# Side-chain chemistry of a minibinder against a pyridoxamine 5'-phosphate oxidase domain

The site on this bacterial pyridoxamine 5'-phosphate oxidase N-terminal domain-containing protein posed a mixed chemical problem. Positive charges and exposed backbone groups called for polar partners, while nearby aromatic rings and a methionine-rich helix offered nonpolar surface to cover. A 63-residue helical minibinder had to accommodate both.

Target sequence: MNLKDFTGVEYINLITYKKDKTPITTPVWVADFSNSLVITTSLNAGKVKRVRNNGQATIYITNQSGSKKLSESIDLKASLIEDVDLKKQAADLIRKKYGMMAKMIMKGPDENRAIIRLEEKGGEK

Starting binder sequence: QNRPASKKFIDEVFAAVKAEAEDLSDEAIAKAKEKLTTLEELLDFAIKNDLPITAELVMKELQ

Predicted starting complex, target first:
């Protein structure tokens, strides 16, 4: 199972890791972005702090409430999108996917939000 | 106008809050659970705390 198997998925659980490697699991909205996935969250969310500290992420498919594991897990790299234009593109994709609720939650400038990009781990040396 | 939430649904909402929220302490969650009694209050809480998954759960019950 790899990142391509998550195309079009409605909900994932995102696992990010504390400095001591403790896993923290949170259900998230997710959108396809080229060959990657993008997640929105507040700038102050713990997952943002953890991604800044390390880029380790694990995902699996879940139901709306995040209570079920509906797929095997895969390990990915996570990073924050800092480029203003890419951030807007990613945020707009999430708004398009989740409709009116996303418009209510994702009000205001995109610079006031965090966007996390999830990608296949590169095999470069 | 304000629709009372059942105790069962309030329990379901706060299970979702506990899973999704990272910036809320167990004490803050317990206090909110005691205080919030209507679907509209639960929705406002989810939006204010940036909890999209929880907000969708409550909105589905409101329709």
């Amino acid at each position: 199972m790899n990142l391509k198997d998550f195309t079009g998925v409605e909900y994932i659980n995102l696992i990010t890791y504390k400095k001591d490697k403790t896993p923290i699991t949170t259900p998230v909205w997710v959108a396809d972005f080229s060959n990657s996935l993008v997640i929105t969250t507040s700038l102050n969310a713990g997952k943002v702090k953890r991604v800044r500290n390390n880029g380790q992420a694990t995902i699996y498919i879940t139901n709306q409430s995040g209570s079920k594991k509906l797929s095997e897990s895969i390990d990915l790299k996570a990073s924050l999108i800092e480029d203003v234009d890419l951030k807007k593109q990613a945020a707009d994709l999430i708004r398009k996917k989740y409709g009116m609720m996303a418009k209510m939650i994702m009000k205001g400038p995109d610079e006031n939000r965090a966007i996390i990009r999830l990608e296949e781990k590169g095999g470069e040396k | 106008q304000n629709r009372p939430a059942s105790k069962k649904f309030i329990d379901e909402v706060f299970a979702a809050v506990k899973a999704e929220a990272e910036d809320l302490s167990d004490e803050a969650i317990a206090k909110a659970k005691e205080k919030l009694t209507t679907l509209e209050e639960l929705l406002d809480f989810a939006i204010k705390n940036d909890l999209p998954i929880t907000a969708e759960l409550v909105m589905k019950e409101l329709q």

Every structure and binding outcome described here was computed, and none came from measurement.

In the starting design, the binder's loop residues Glu22 and Asp50 formed salt bridges, the former with target Lys47 and Arg50 and the latter with target Arg113. The binder's fourth helix lay across target Tyr11, Trp29, Met101 and Ile105. Each variant introduced binder mutations into the best design so far and was compared with it.

## 1. D23F

D23F was predicted to be harmless but offered no advantage, and it was not kept. The binder's loop residue Asp23 had only grazed target Asn44, Ala45 and Gly46. Phenylalanine rested against Ala45, while binder Ile53 gained contact with target Gln64 and binder Glu22 lost its packing against target Lys47.

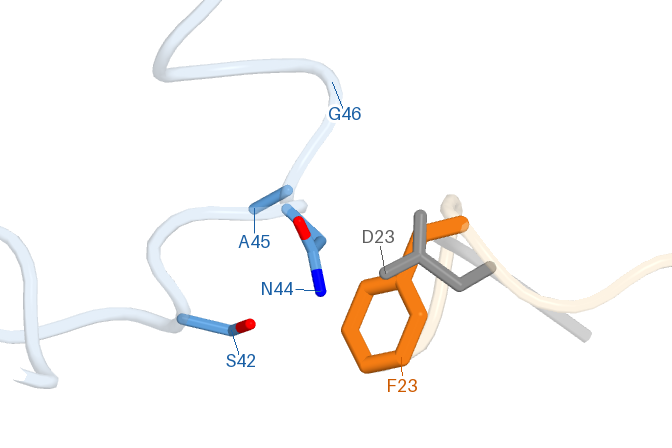
D23F is shown with the old side chain in gray, the new one in orange, and target Ser42, Asn44, Ala45 and Gly46 in blue. In every panel, a dashed line is a polar contact in that particular model; the text counts only contacts that most of the models share.

## 2. D23V

D23V was expected to give a far weaker binder and was discarded. The model could no longer place the binder reliably. Since the larger phenylalanine had been tolerated, bulk was an unlikely cause; valine's branching next to the backbone may have strained the loop.

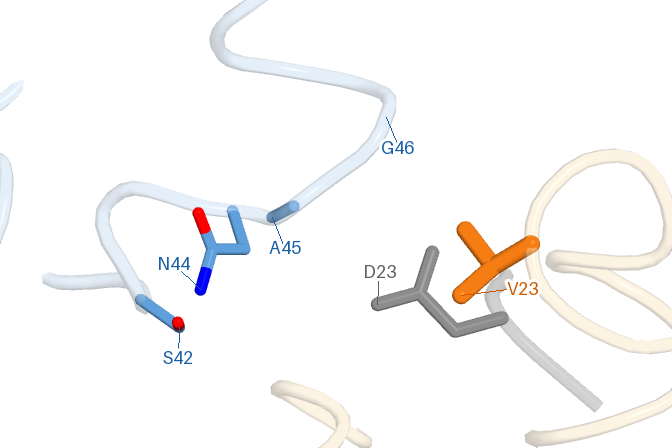
D23V is shown beside target Ser42, Asn44, Ala45 and Gly46.

## 3. I29L

I29L left predicted binding about the same, so the starting design stood. Neither side chain at this position in the binder's second helix made lasting contact with the target, consistent with a neutral exchange between similar hydrophobic residues.

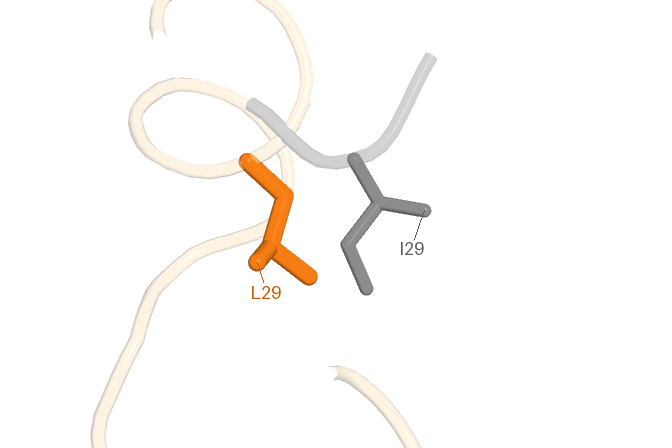
I29L is shown with no target residue near enough to draw.

## 4. E22M + D50A

E22M + D50A was much less likely to bind, by the model, and was dropped. No dependable bound arrangement emerged. The mutations removed the binder carboxylates that had paired with target Lys47, Arg50 and Arg113, suggesting that charge pairing mattered, although the two losses could not be weighed separately.

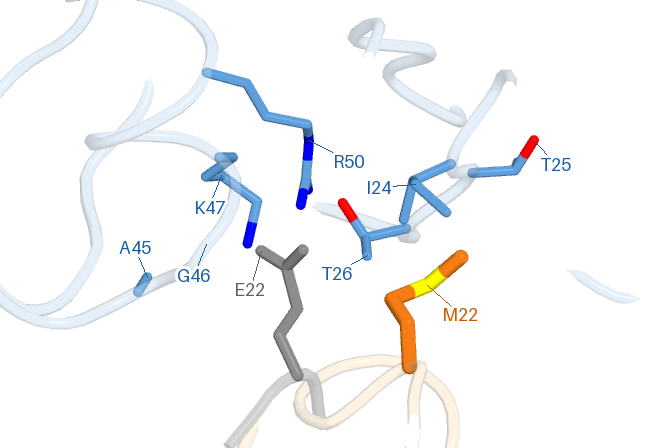
E22M is overlaid on the earlier design's pose, near target Thr26, Gly46, Lys47 and Arg50.

## 5. P52M + I53Y

P52M + I53Y was a poorer predicted binder and was not retained. In the binder's fourth helix, Pro52 had rested on target Trp29 and Ile105, and Ile53 on target Tyr11, Pro27, Val28 and Trp29. The variant's placement was uncertain, so crowding by the larger side chains remained only a possible explanation.

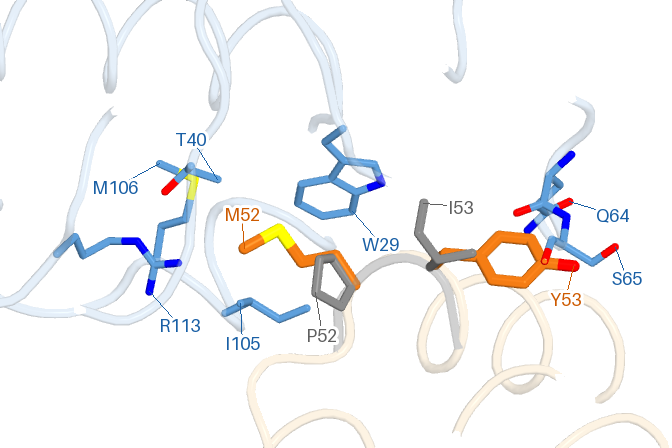
P52M + I53Y is overlaid on the earlier design's pose, near target Trp29, Gln64, Ser65 and Ile105.

## 6. E22D

E22D was predicted to boost binding, and this variant became the best design so far. Like glutamate, binder Asp22 lay against target Thr26, Gly46 and Lys47, hydrogen-bonded to the Lys47 backbone and formed salt bridges with Lys47 and Arg50. It added a main-chain hydrogen bond with the backbone of target Gly46, so the shorter side chain probably drew the loop closer without sacrificing its charge pairing. Elsewhere, binder Asp50 lost its salt bridge to target Arg113.

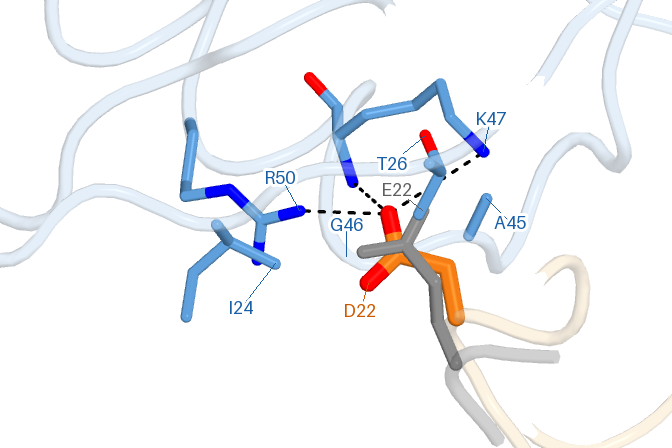
E22D is shown with target Thr26, Ala45, Gly46, Lys47 and Arg50.

## 7. E20H

E20H was predicted to be very harmful and was rejected. Glu20, in the binder's first helix, had only brushed target Thr26, Pro27 and Lys47, yet histidine left the complex without a reliable geometry. Such light contacts did not explain so large an effect, though losing negative charge near Lys47 may have contributed.

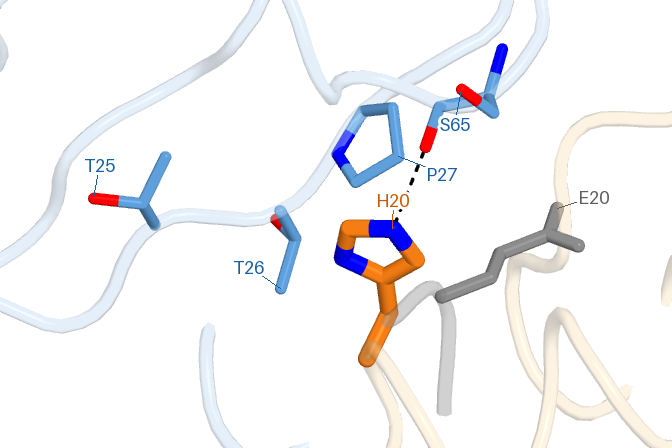
E20H is shown near target Thr25, Thr26, Pro27 and Ser65.

## 8. M59Q

M59Q gave a better predicted binder and was carried forward with E22D. Met59, in the binder's fourth helix, had contacted target Met101 and Met104, whereas glutamine retained only Met101. However, binder Ile47 now reached target Met104, binder Ala55 shifted from target Ile105 to Met101, and binder Asp50 recovered its salt bridge with target Arg113. The benefit may have come from this wider resettling, despite some lost packing elsewhere.

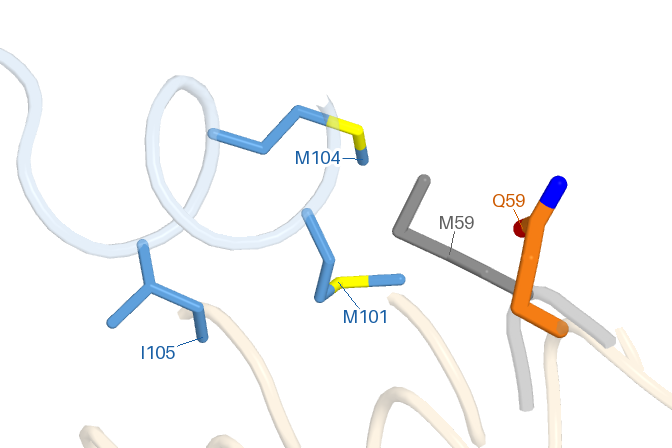
M59Q is shown beside target Met101, Met104 and Ile105.

## 9. P52Y + L57S

P52Y + L57S was predicted to diminish binding and was set aside. Binder Tyr52 kept proline's partners and added target Thr40 and Met106, while binder Ser57 hydrogen-bonded to target Gln64, which leucine had scarcely reached. Binder Asp22 and Asp50, however, lost hydrogen bonds to the target backbone at Gly46 and Ser42, respectively. The local gains apparently came at the expense of the loops.

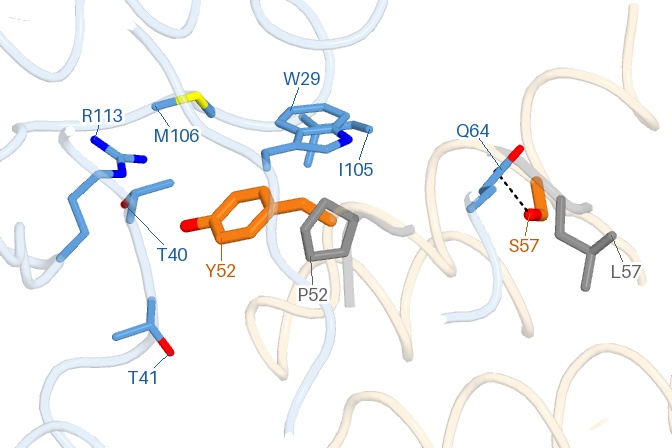
P52Y + L57S is shown with target Trp29, Thr40, Gln64, Ile105 and Met106.

## 10. E20D + A46G

E20D + A46G was expected to be a much weaker binder and was not kept. Binder residue 20 stayed at the fringe of the site, and Gly46 in the binder's third helix lost alanine's faint contact with target Ile105. Binder Asp22 also lost its main-chain hydrogen bond, and binder Ile53 its packing against target Trp29. Both new residues favor helices less than those they replaced, so either might have loosened the fold.

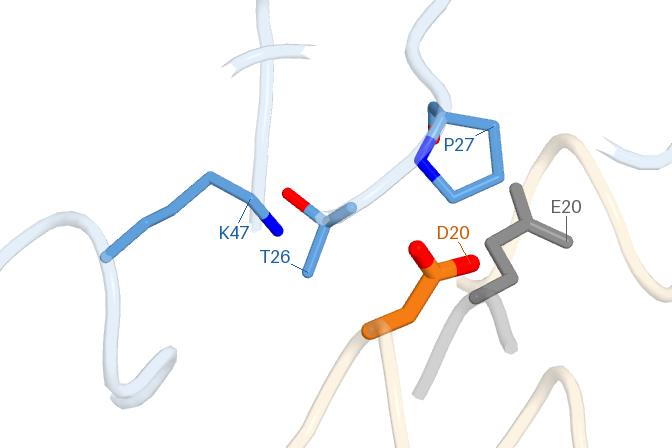
E20D is shown near target Thr26, Pro27 and Lys47.

## 11. L51V

L51V made the design far less likely to bind, by the model, and was discarded. The binder's loop residue Leu51 had made only glancing contact with target Ile105, which did not account for the variant's lack of a well-defined placement. Valine may have distorted the turn between binder Asp50 and Pro52.

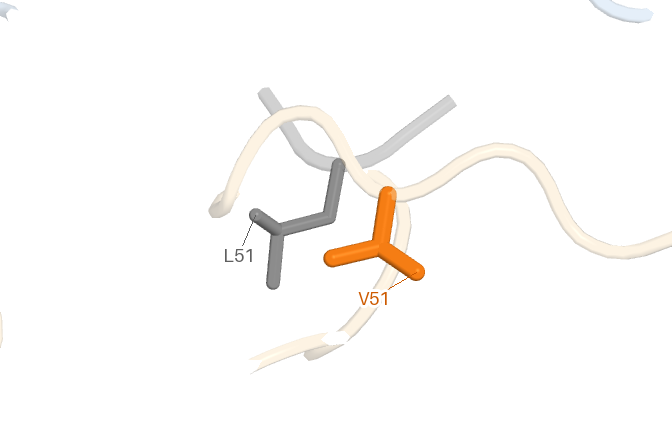
L51V is overlaid on the earlier design's pose, with no target residue close enough to draw.

## 12. A19V + D23E

A19V + D23E was predicted to be harmful and was not adopted. Both positions had been marginal to the interface. Binder Val19 now leaned on target Pro27, and binder Glu23 contacted target Ala45 and Gly46 and formed a salt bridge with target Lys49. Binder Ile53 meanwhile lost contact with target Trp29 and Gln64, which may have outweighed the peripheral gains.

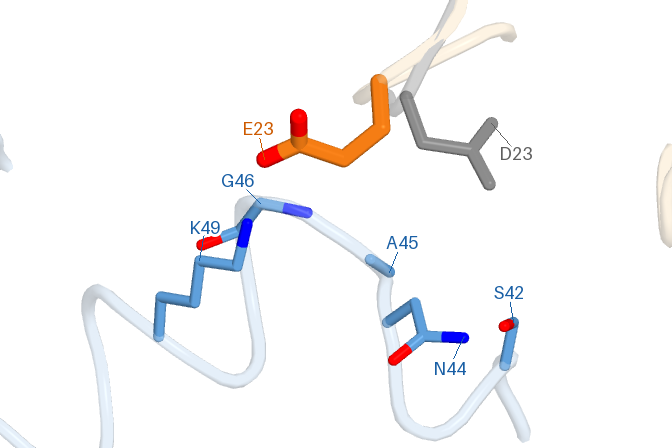
D23E is shown with target Asn44, Ala45, Gly46 and Lys49.

## 13. D50E + E56V

D50E + E56V was a far poorer predicted binder and was rejected. Binder Glu50 still paired with target Arg113 but lost aspartate's hydrogen bond to the backbone of target Ser42. Binder Val56 touched target Gln64 and could not replace glutamate's hydrogen bonds to target Tyr11 and Trp29. Either polar loss could have been responsible, as could the reduced packing of binder Pro52 and Ile53.

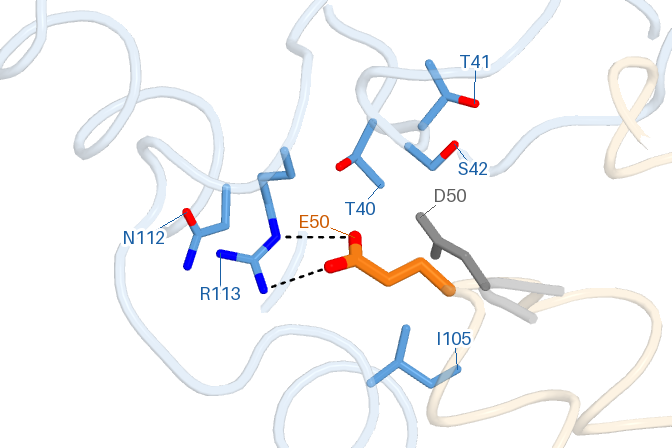
D50E is shown beside target Ser42, Ile105 and Arg113.

## 14. D50Y + I53Y

D50Y + I53Y was predicted to diminish binding sharply and was dropped. Binder Tyr50 hydrogen-bonded to target Thr40 and Arg113 but gave up the salt bridge and the bond to the target's Ser42 backbone. Binder Tyr53 kept isoleucine's packing and bonded to the target backbone from Asn63 to Gly66. Binder Asp22 lost its main-chain hydrogen bond, suggesting that the rings, despite their extensive contacts, displaced the binder.

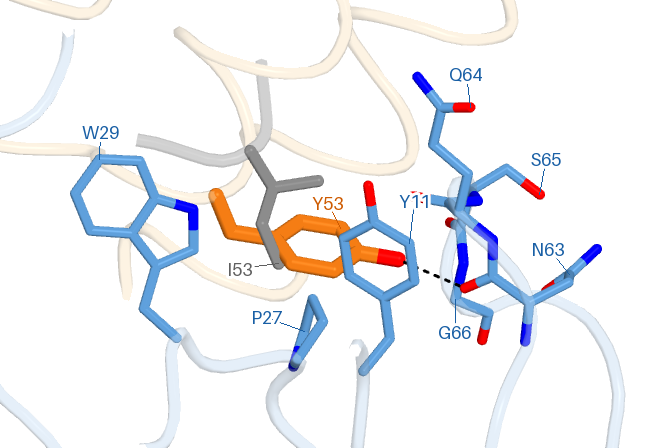
I53Y is shown among target Tyr11, Pro27, Trp29 and Asn63 to Gly66.

## 15. I53N + L57I

I53N + L57I was predicted to be helpful, and both mutations joined the best design so far. Binder Asn53 stayed against target Tyr11 but traded isoleucine's other packing for hydrogen bonds to target Trp29 and the backbone of target Gln64. Binder Ile57 settled against target Gln64 and Ser65, where leucine had merely skimmed Gln64. A compact polar residue with nonpolar cover nearby plausibly suited this patch, but neither mutation was tested alone.

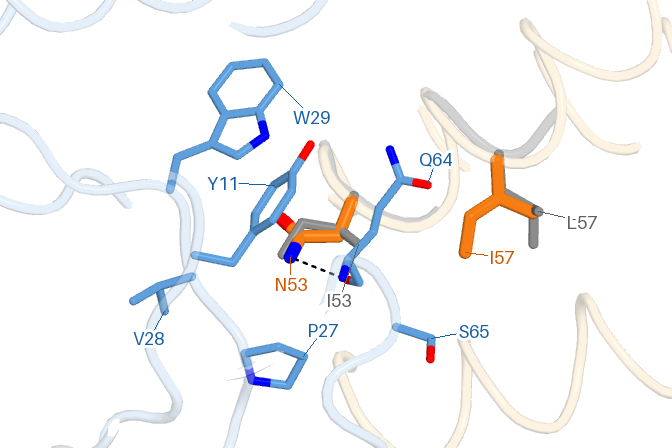
I53N + L57I is shown with target Tyr11, Pro27, Val28, Trp29, Gln64 and Ser65.

## 16. D22E + E56Q

D22E + E56Q was expected to be a far weaker binder and was not retained. Binder Glu22 kept its salt bridges but lost hydrogen bonding to target Gly46 and packing against target Ala45, in line with the earlier preference for aspartate. Binder Gln56 still bonded to target Tyr11 and Trp29 and added target Gln64, but lacked glutamate's charge and its packing against Tyr11. Its share of the decline was unresolved.

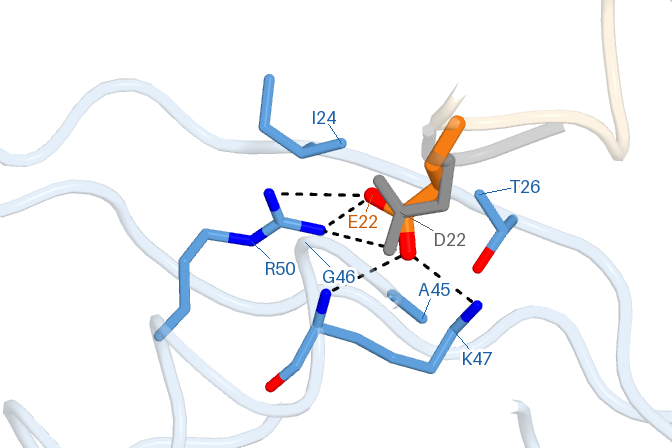
D22E is shown with target Thr26, Ala45, Gly46, Lys47 and Arg50.

## 17. L51S + Q59V

L51S + Q59V was much less likely to bind, by the model, and was discarded. Binder Ser51 lost leucine's slight contact with target Ile105, while binder Val59 lay against target Met101 as glutamine had. The contacts did not explain the decline. Together with L51V, the result hinted that Leu51 supported the binder's own structure, although Q59V could also have contributed.

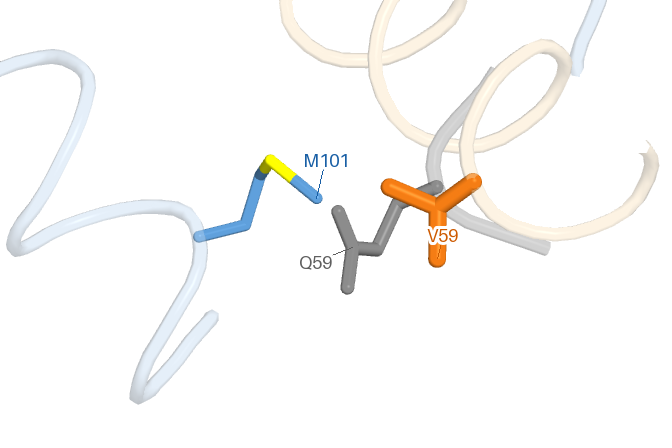
Q59V is shown beside target Met101.

## The final design and what the predictions favored

The best design overall carried E22D + I53N + L57I + M59Q. It was a far better predicted binder than the starting design, and its interface was modelled with confidence.

Final binder sequence: QNRPASKKFIDEVFAAVKAEADDLSDEAIAKAKEKLTTLEELLDFAIKNDLPNTAEIVQKELQ

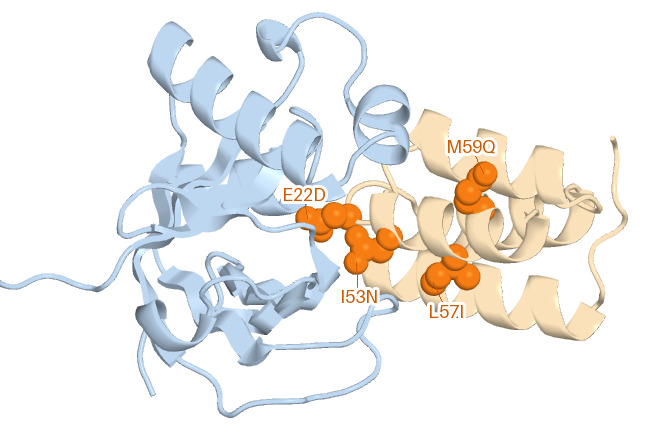
The final complex is shown with the target in pale blue, the binder in pale orange, and side chains that differ from the start as orange spheres.

The predictions favored short acidic side chains in the binder's loops, combining charge pairing with hydrogen bonds to the target backbone. Binder Asp22 did this at target Gly46, Lys47 and Arg50, and binder Asp50 at target Ser42 and Arg113. The evidence was firmer for position 22, because position 50 was changed only alongside other mutations.

Along the binder's fourth helix, the favored arrangement offered hydrogen-bonding groups to the target's aromatic patch: Asn53 to target Trp29, and Glu56 to target Tyr11 and Trp29. Binder Ile47, Pro52 and Ala55 supplied nonpolar cover around target Met101, Met104 and Ile105, while binder Ile57 covered target Gln64 and Ser65. Glutamine was preferred to methionine at binder position 59.

The predictions argued against valine at binder position 23 and against replacing binder Glu20 or Leu51, however little they touched the target. Variants with larger residues at binder positions 50, 52 or 53 also fared poorly. Overall, the model favored compact side chains that left the acidic loops and the fourth helix seated together over added contacts that disturbed either.